Side-chain changes in a nanobody against a DUF1036 protein

The target is a DUF1036 domain-containing protein from Succinivibrionaceae, and the binder is a nanobody (VHH). All structures and all shifts in binding described here come from computation, and none has been checked by experiment.

Target sequence: MRQLIYGAVAALLMTSFMASAQATVRIDIKNDSTEDCSVALNARIDHTKWLTVGWYVYAAGEEAPIILDEVNDIRAVYLYHDCSLKVGENDETKRAWVKVNRKFSDTVPMDGQEGYEEVTFIRLQQSQYVIPSF

Starting design: EVQLVESGGGLVQPGGSLRLSCAASGRTDDIKLYGWFRQAPGKGRELVASIVTSSGNTYYPDSVEGRFTISRDNAKRMVYLQMNSLRAEDTAVYYCAASRKYSSPASYKYWGQGTQVTVSS

Modelled complex:
Amino acid sequence: MRQLIYGAVAALLMTSFMASAQATVRIDIKNDSTEDCSVALNARIDHTKWLTVGWYVYAAGEEAPIILDEVNDIRAVYLYHDCSLKVGENDETKRAWVKVNRKFSDTVPMDGQEGYEEVTFIRLQQSQYVIPSF
Amino acid sequence: EVQLVESGGGLVQPGGSLRLSCAASGRTDDIKLYGWFRQAPGKGRELVASIVTSSGNTYYPDSVEGRFTISRDNAKRMVYLQMNSLRAEDTAVYYCAASRKYSSPASYKYWGQGTQVTVSS
């Protein structure tokens, strides 16, 4: 009876902690270019749910973090920026939809919706990203 | 590097229609968006229509939805705004604009001179 109670409590605590844990990722973005750049992020916030969010505006030379709640893995975050994002040979990519001319925060697919456009995001490998100078 | 020239403005009665044209020239290959903006006296510029060059996807604010239509003829490098069911509050200078970025209205860097639309009885 004591071992059964301990096993059940341990299992409930394990699942409770996994289910109730708050996850946060900090992404440090620096705009080394000479123009204003806008950033969008696509991140897994649940086993099957993805957040696509933008626009984060970075003036030339600006550095500031983006904080994503409900995200626990930097490698489940993809980035797009509108200062001529270059996709390198070793970049993993994802296509996702951004809202044209307006800010957005979407947790459902927006494929083909009016006012949206599909763009190529690159997968982040670390919590820092630099928009390069030209 | 990009030049935009509007035409087709004028005086029209309420309920009438008007078609604006915008001729684009110069380095247009990497334009992502064309838009129509308007500015009424004493007010800021507002976006009234946009079109994505690659997909043809469009956007309209609620104030003109169902009445205004943006379109392109890529071969002629023309952008159009069809305005139907015009109202006095549509009176403004209308501008064609272009952007190399999707993000916001502030990203439109190329502007025409504007064409006056007056809706009056």

Residues are numbered sequentially along each chain, not by an antibody scheme. The starting design sits against two target loops, V100 to K103 and G112 to G115, and the neighbouring strands. In CDR2, the binder's S54, S55 and N57 hydrogen-bond to target E117, while its Y59 lies against target R102. In CDR3, K101 forms a salt bridge with target E35, Y102 rests on target W55, V100, E117 and V119, and S103 hydrogen-bonds to target S38 and D82. CDR1 contributes L33, which touches target V100. Each step alters the best design so far, called the incumbent.

Step 1. Y102L, in CDR3, leaves predicted binding about the same. Leucine keeps the backbone hydrogen bond to target N101 and the contact with target E117, but gives up the ring's packing against target W55, V100 and V119. Elsewhere, binder S50 loses its bond to target N101, while binder Y59 reaches target G115 and binder K101 bonds to the backbone of target D82. These gains may offset the losses. The starting design remains the incumbent.

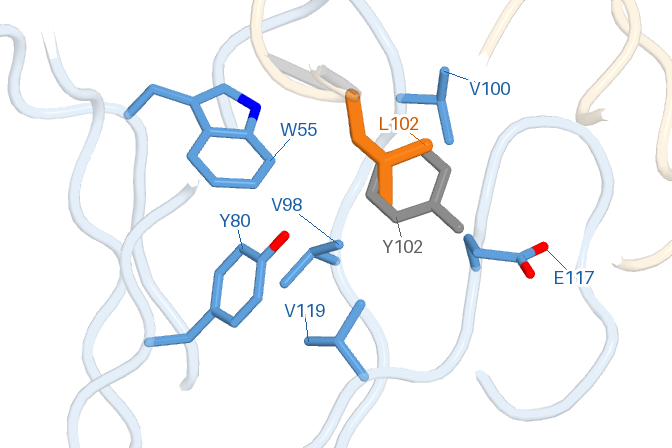
Y102L, with the old side chain in gray, the new one in orange, and target residues including W55, V100, E117 and V119 in blue. Each close-up shows one of several predicted models, with close polar atoms joined by dashes; the text goes by what most predictions agree on, which may be fewer bonds.

Step 2. Y102V is predicted to weaken binding greatly. Valine retains the backbone bond to target N101 but none of the tyrosine's packing, and binder V52 and S54 both let go of target E117. Shorter than leucine and branched next to the backbone, valine probably cannot reach the surface that the longer side chains touch. Tyrosine stays.

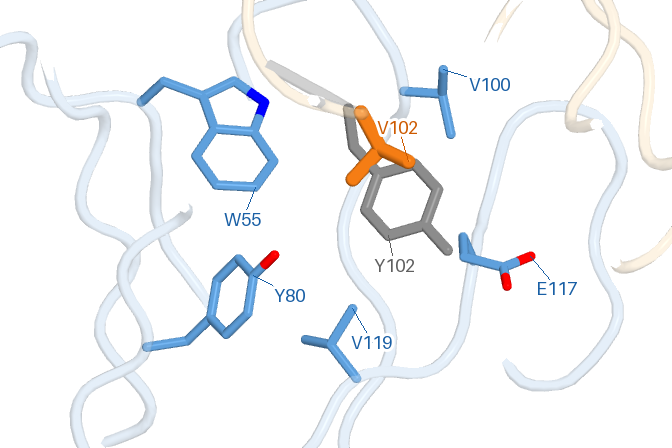
Y102V beside target W55, V100, E117 and V119.

Step 3. Y102E is strongly disfavored by the calculation. No reliable placement of the binder emerges, so there are no new contacts to read. A plausible cause is that glutamate brings a negative charge to a largely nonpolar patch that already holds the target's acidic E117. The change is dropped.

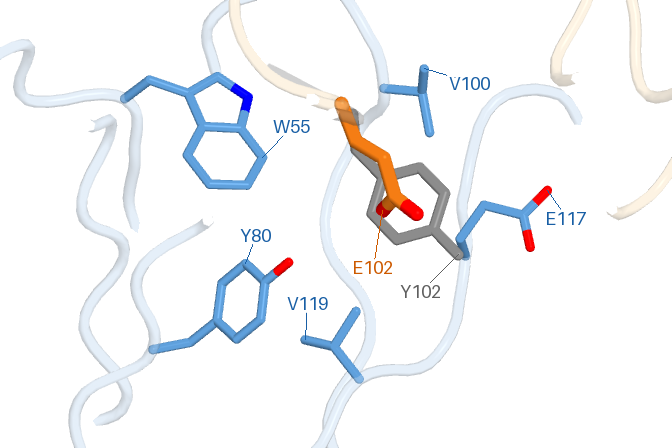
Y102E with target W55, Y80, V100, E117 and V119.

Step 4. S54L, in CDR2, makes no appreciable difference to expected affinity. The serine hydroxyl donates a hydrogen bond to target E117, whereas leucine only grazes that residue. The bond seems dispensable, perhaps because binder S55 and N57 still hold the same carboxylate. The incumbent keeps its serine.

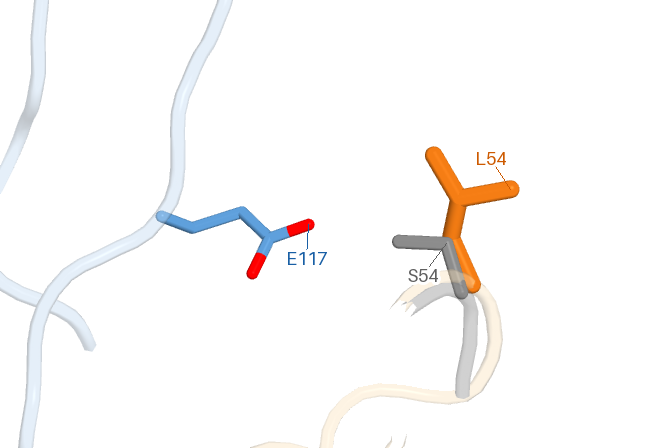
S54L next to target E117.

Step 5. Y59W, also in CDR2, is predicted to strengthen binding. Tryptophan gives up the tyrosine's hydrogen bond to target R102, but still lies against that arginine and now covers target G115 too. The broader ring, spanning both target loops, appears to outweigh this loss and that of the bond between binder S50 and target N101. The variant becomes the incumbent.

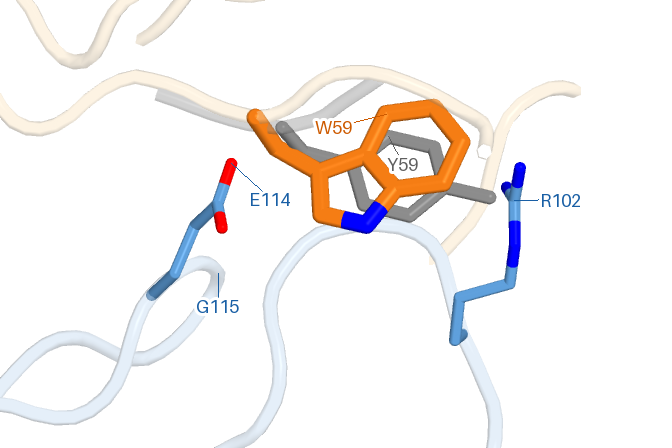
Y59W with target R102, E114 and G115.

Step 6. Together, W59I and S103Y are expected to reduce affinity. Isoleucine leaves target R102 for V100 while staying on G115. In CDR3, tyrosine spreads over target W55, V57, N101, R102 and K103, but forfeits the serine's side-chain hydrogen bonds to target S38 and D82. Binder P105 also moves from target N101 to V57, which suggests a displaced loop. Either change could be responsible, and neither is kept.

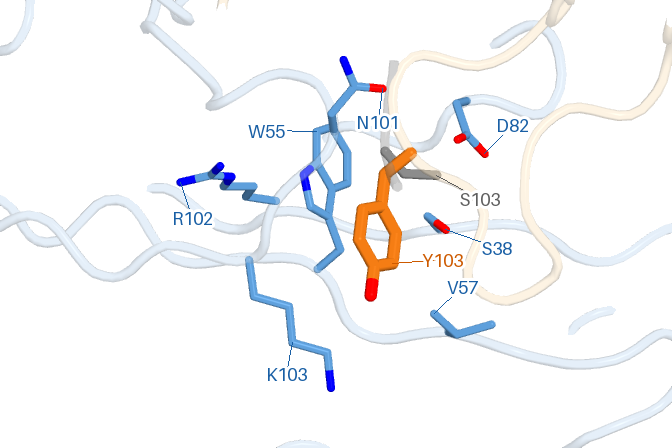
S103Y among target S38, W55, V57, D82 and N101 to K103.

Step 7. S103L on its own is predicted to destabilize the complex severely. Leucine finds nonpolar partners in target W55, Y80 and V98, but cannot replace the hydroxyl's bonds to target S38 and D82. Other contacts suffer as well: binder Y102 leaves target W55, binder W59 leaves target G115, and binder S54 releases target E117. The likely reading is that extra bulk here pushes the surrounding interface out of place. The incumbent stands.

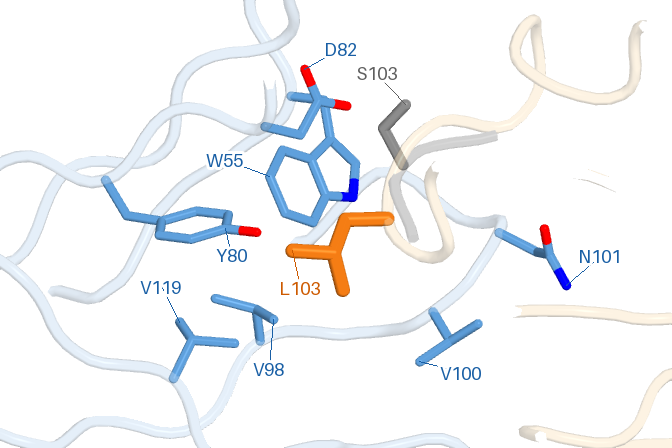
S103L among target W55, Y80, D82 and V98.

Step 8. S55I, in CDR2, is disfavored by the calculation. Isoleucine lies against target W97 and E117, but the serine's hydrogen bond to that glutamate disappears, as does the one from binder N57. New contacts from binder S50 to target N101 and from binder V52 to target V100 do not compensate. Depriving a carboxylate of polar partners while covering it with hydrocarbon is probably costly, and serine is retained.

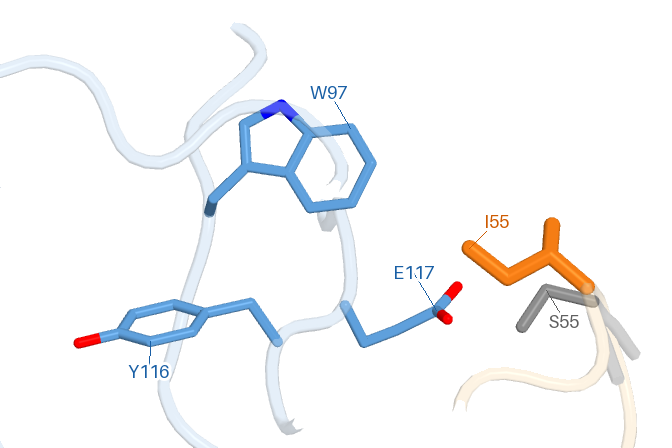
S55I beside target W97, Y116 and E117.

Step 9. S103G is expected to enhance affinity. The serine's side-chain bonds and its contacts with target W55 go, but the glycine backbone bonds to target D82 and N101, and the backbone of binder S104 picks up target S38. Glycine's small size and flexibility may let the main chain settle close enough to take over the hydroxyl's role. G103 joins W59 in the incumbent.

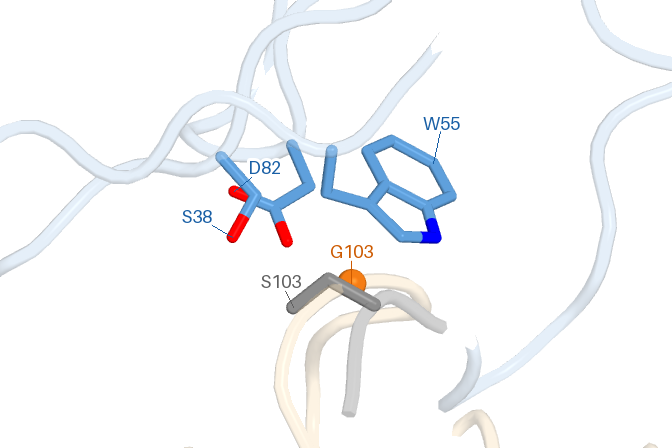
S103G with target S38, W55 and D82.

Step 10. The combination of W59Y, Y102V and G103W is predicted to weaken binding sharply. The modelled complex is too uncertain for its contacts to explain why. The set undoes the favored change at 59, repeats a valine that fared badly alone, and replaces glycine with the largest side chain, so several penalties may add up. All are discarded.

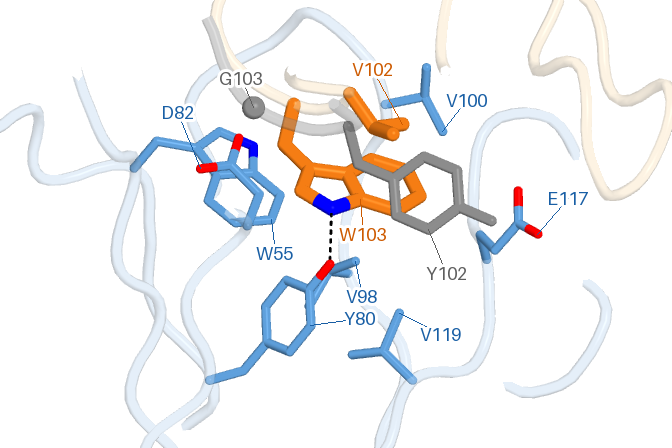
G103W and Y102V with target W55, Y80, D82, V100 and E117.

Step 11. S50L, S104L and A106G are jointly predicted to stabilize the complex. In CDR2, S50 only brushes target N101, whereas leucine sits against both V100 and N101 of that loop. In CDR3, L104 trades a backbone bond to target S38 for packing against target W55, V57, R102 and K103. Binder position 106 has no lasting contact as either alanine or glycine, and binder W59 gains target E114. Added nonpolar burial by the leucines is a reasonable explanation, though no change is tested alone. All three enter the incumbent.

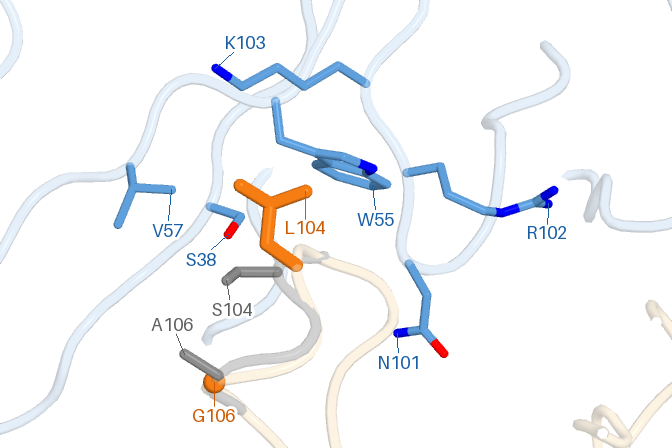
S104L and A106G with target S38, W55, V57 and N101 to K103.

Step 12. Y102L, now made in the updated incumbent, is neutral in the calculation. Leucine touches target W55 and E117 and adds backbone hydrogen bonding to target N101, while losing target V100 and V119. As in step 1, an aromatic ring seems unnecessary if a nonpolar side chain reaches far enough. With no predicted gain, tyrosine remains.

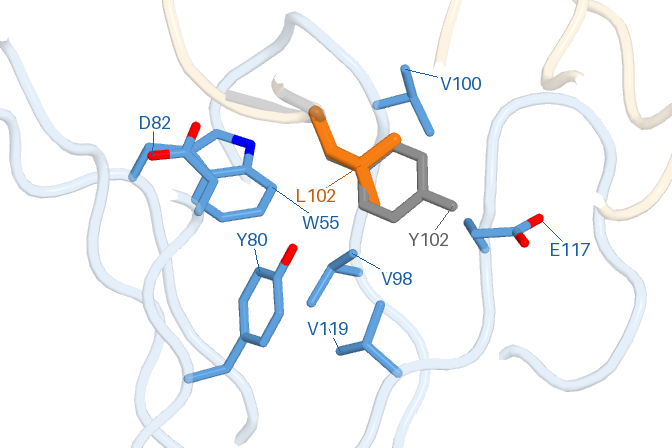
Y102L among target W55, Y80, V100, E117 and V119.

Step 13. Pairing Y102I with G103S is expected to reduce affinity. Isoleucine holds target N101 through its backbone, but of the tyrosine's packing partners it keeps only target E117. Serine restores its bonds to target S38 and D82, while binder L104 slips off target K103. Because the pair reverses the favored change of step 9, the decline cannot be assigned to isoleucine. The incumbent is unchanged.

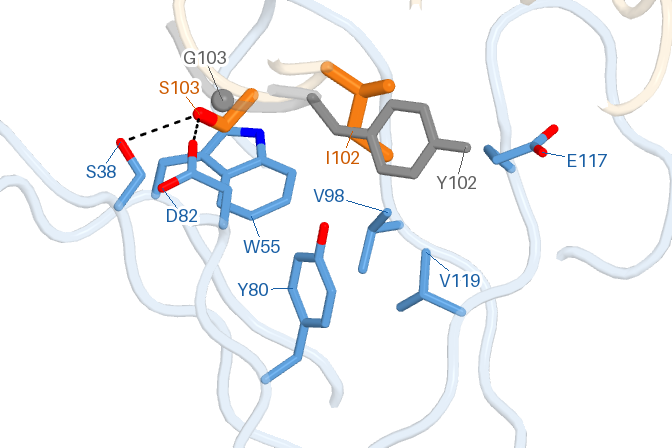
Y102I and G103S with target S38, W55, D82, E117 and V119.

Step 14. V52L with G103F is heavily disfavored by the calculation. Leucine, in CDR2, adds target V100 to its contact with E117. Phenylalanine covers target W55, V57 and N101 to K103, but loses the glycine's backbone bonds to target D82 and N101. Binder S54 and N57 also release target E117, and binder L33 leaves target V100. The spreading losses recall step 7 and suggest crowding at 103, although V52L may contribute. Neither is carried forward.

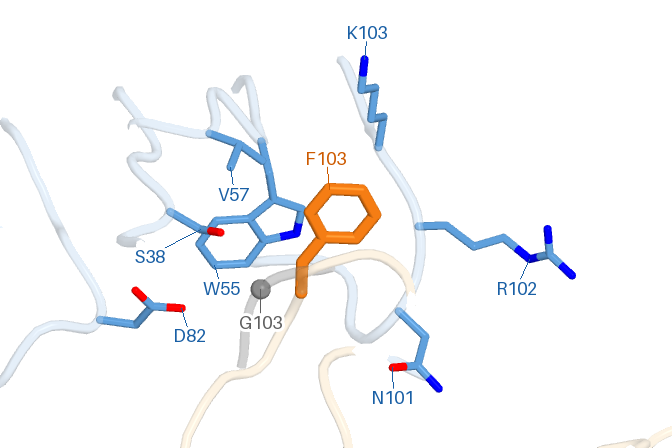
G103F among target S38, W55, V57, D82 and N101 to K103.

Step 15. L33V and N57R, made together, are predicted to strengthen binding. In CDR1, valine preserves the contact with target V100. In CDR2, arginine replaces the asparagine's hydrogen bonds to target E117 and the Y116 backbone with a salt bridge to E117, and lies against target W97. Binder V52 gains target V100, while binder W59 loses target E114. A long cationic side chain suits an acid beside an aromatic ring, which may explain the result, but its share is not isolated. The pair is adopted into the incumbent.

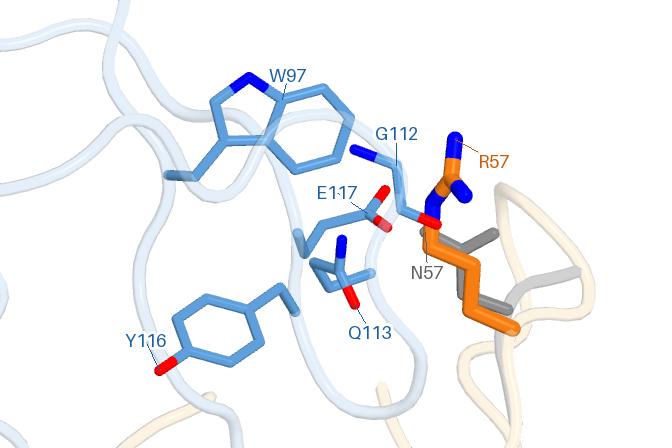
N57R with target W97, Y116 and E117.

Step 16. G103Y plus L104F is predicted to destabilize the complex substantially. Tyrosine loses the glycine's backbone bonds and occupies the patch of target W55, V57, R102 and K103 that the leucine had covered, leaving phenylalanine with only target N101. Binder P105 and Y108 both lose that asparagine, and a new salt bridge from binder K101 to target D82 does not rescue the design. The two rings appear to force CDR3 out of its seat. The incumbent is kept.

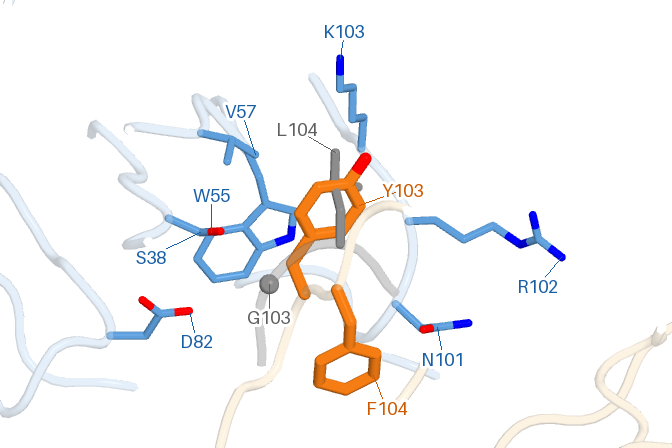
G103Y and L104F with target S38, W55, V57, D82 and N101 to K103.

The best design is the incumbent from step 15, carrying L33V, S50L, N57R, Y59W, S103G, S104L and A106G. It is predicted to bind far more strongly than the starting design, and its interface is modelled with confidence.

Final design: EVQLVESGGGLVQPGGSLRLSCAASGRTDDIKVYGWFRQAPGKGRELVALIVTSSGRTWYPDSVEGRFTISRDNAKRMVYLQMNSLRAEDTAVYYCAASRKYGLPGSYKYWGQGTQVTVSS

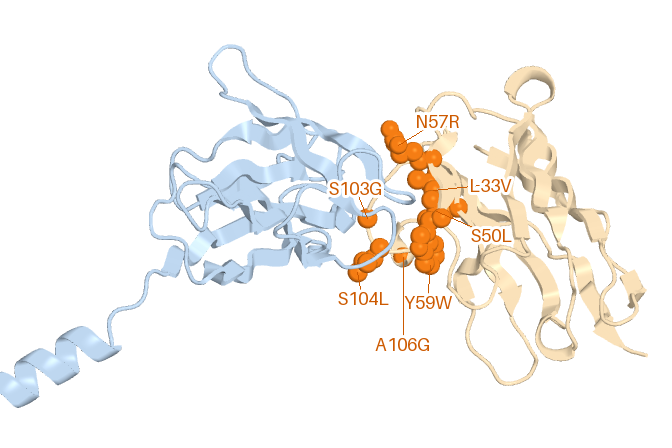
The whole final complex, with the target in pale blue, the binder in pale orange and the side chains that differ from the start as orange spheres.

Against this target, the predictions favor a CDR3 that lies close to the surface. They prefer glycine at binder position 103, with its backbone bonded to target D82 and N101, and tyrosine or leucine at binder position 102. Leucines at binder positions 104 and 50, favored as part of one group, cover the target's W55 and V57 patch and its V100 and N101, respectively. In the final model, binder K101 and K109 pair with target E35, and binder P105 and Y108 hold target N101, though these positions are never varied.

In CDR2, the calculation favors tryptophan at 59, across target R102 and G115, and polar or positive partners for target E117. These are serine at 55 and arginine at 57, the latter tested only alongside valine at 33. Binder position 54 is more forgiving.

The predictions argue against valine or glutamate at 102, isoleucine at 55, and above all a large side chain at 103. Every design with bulk there is expected to lose affinity, even when the new residue touches more of the target.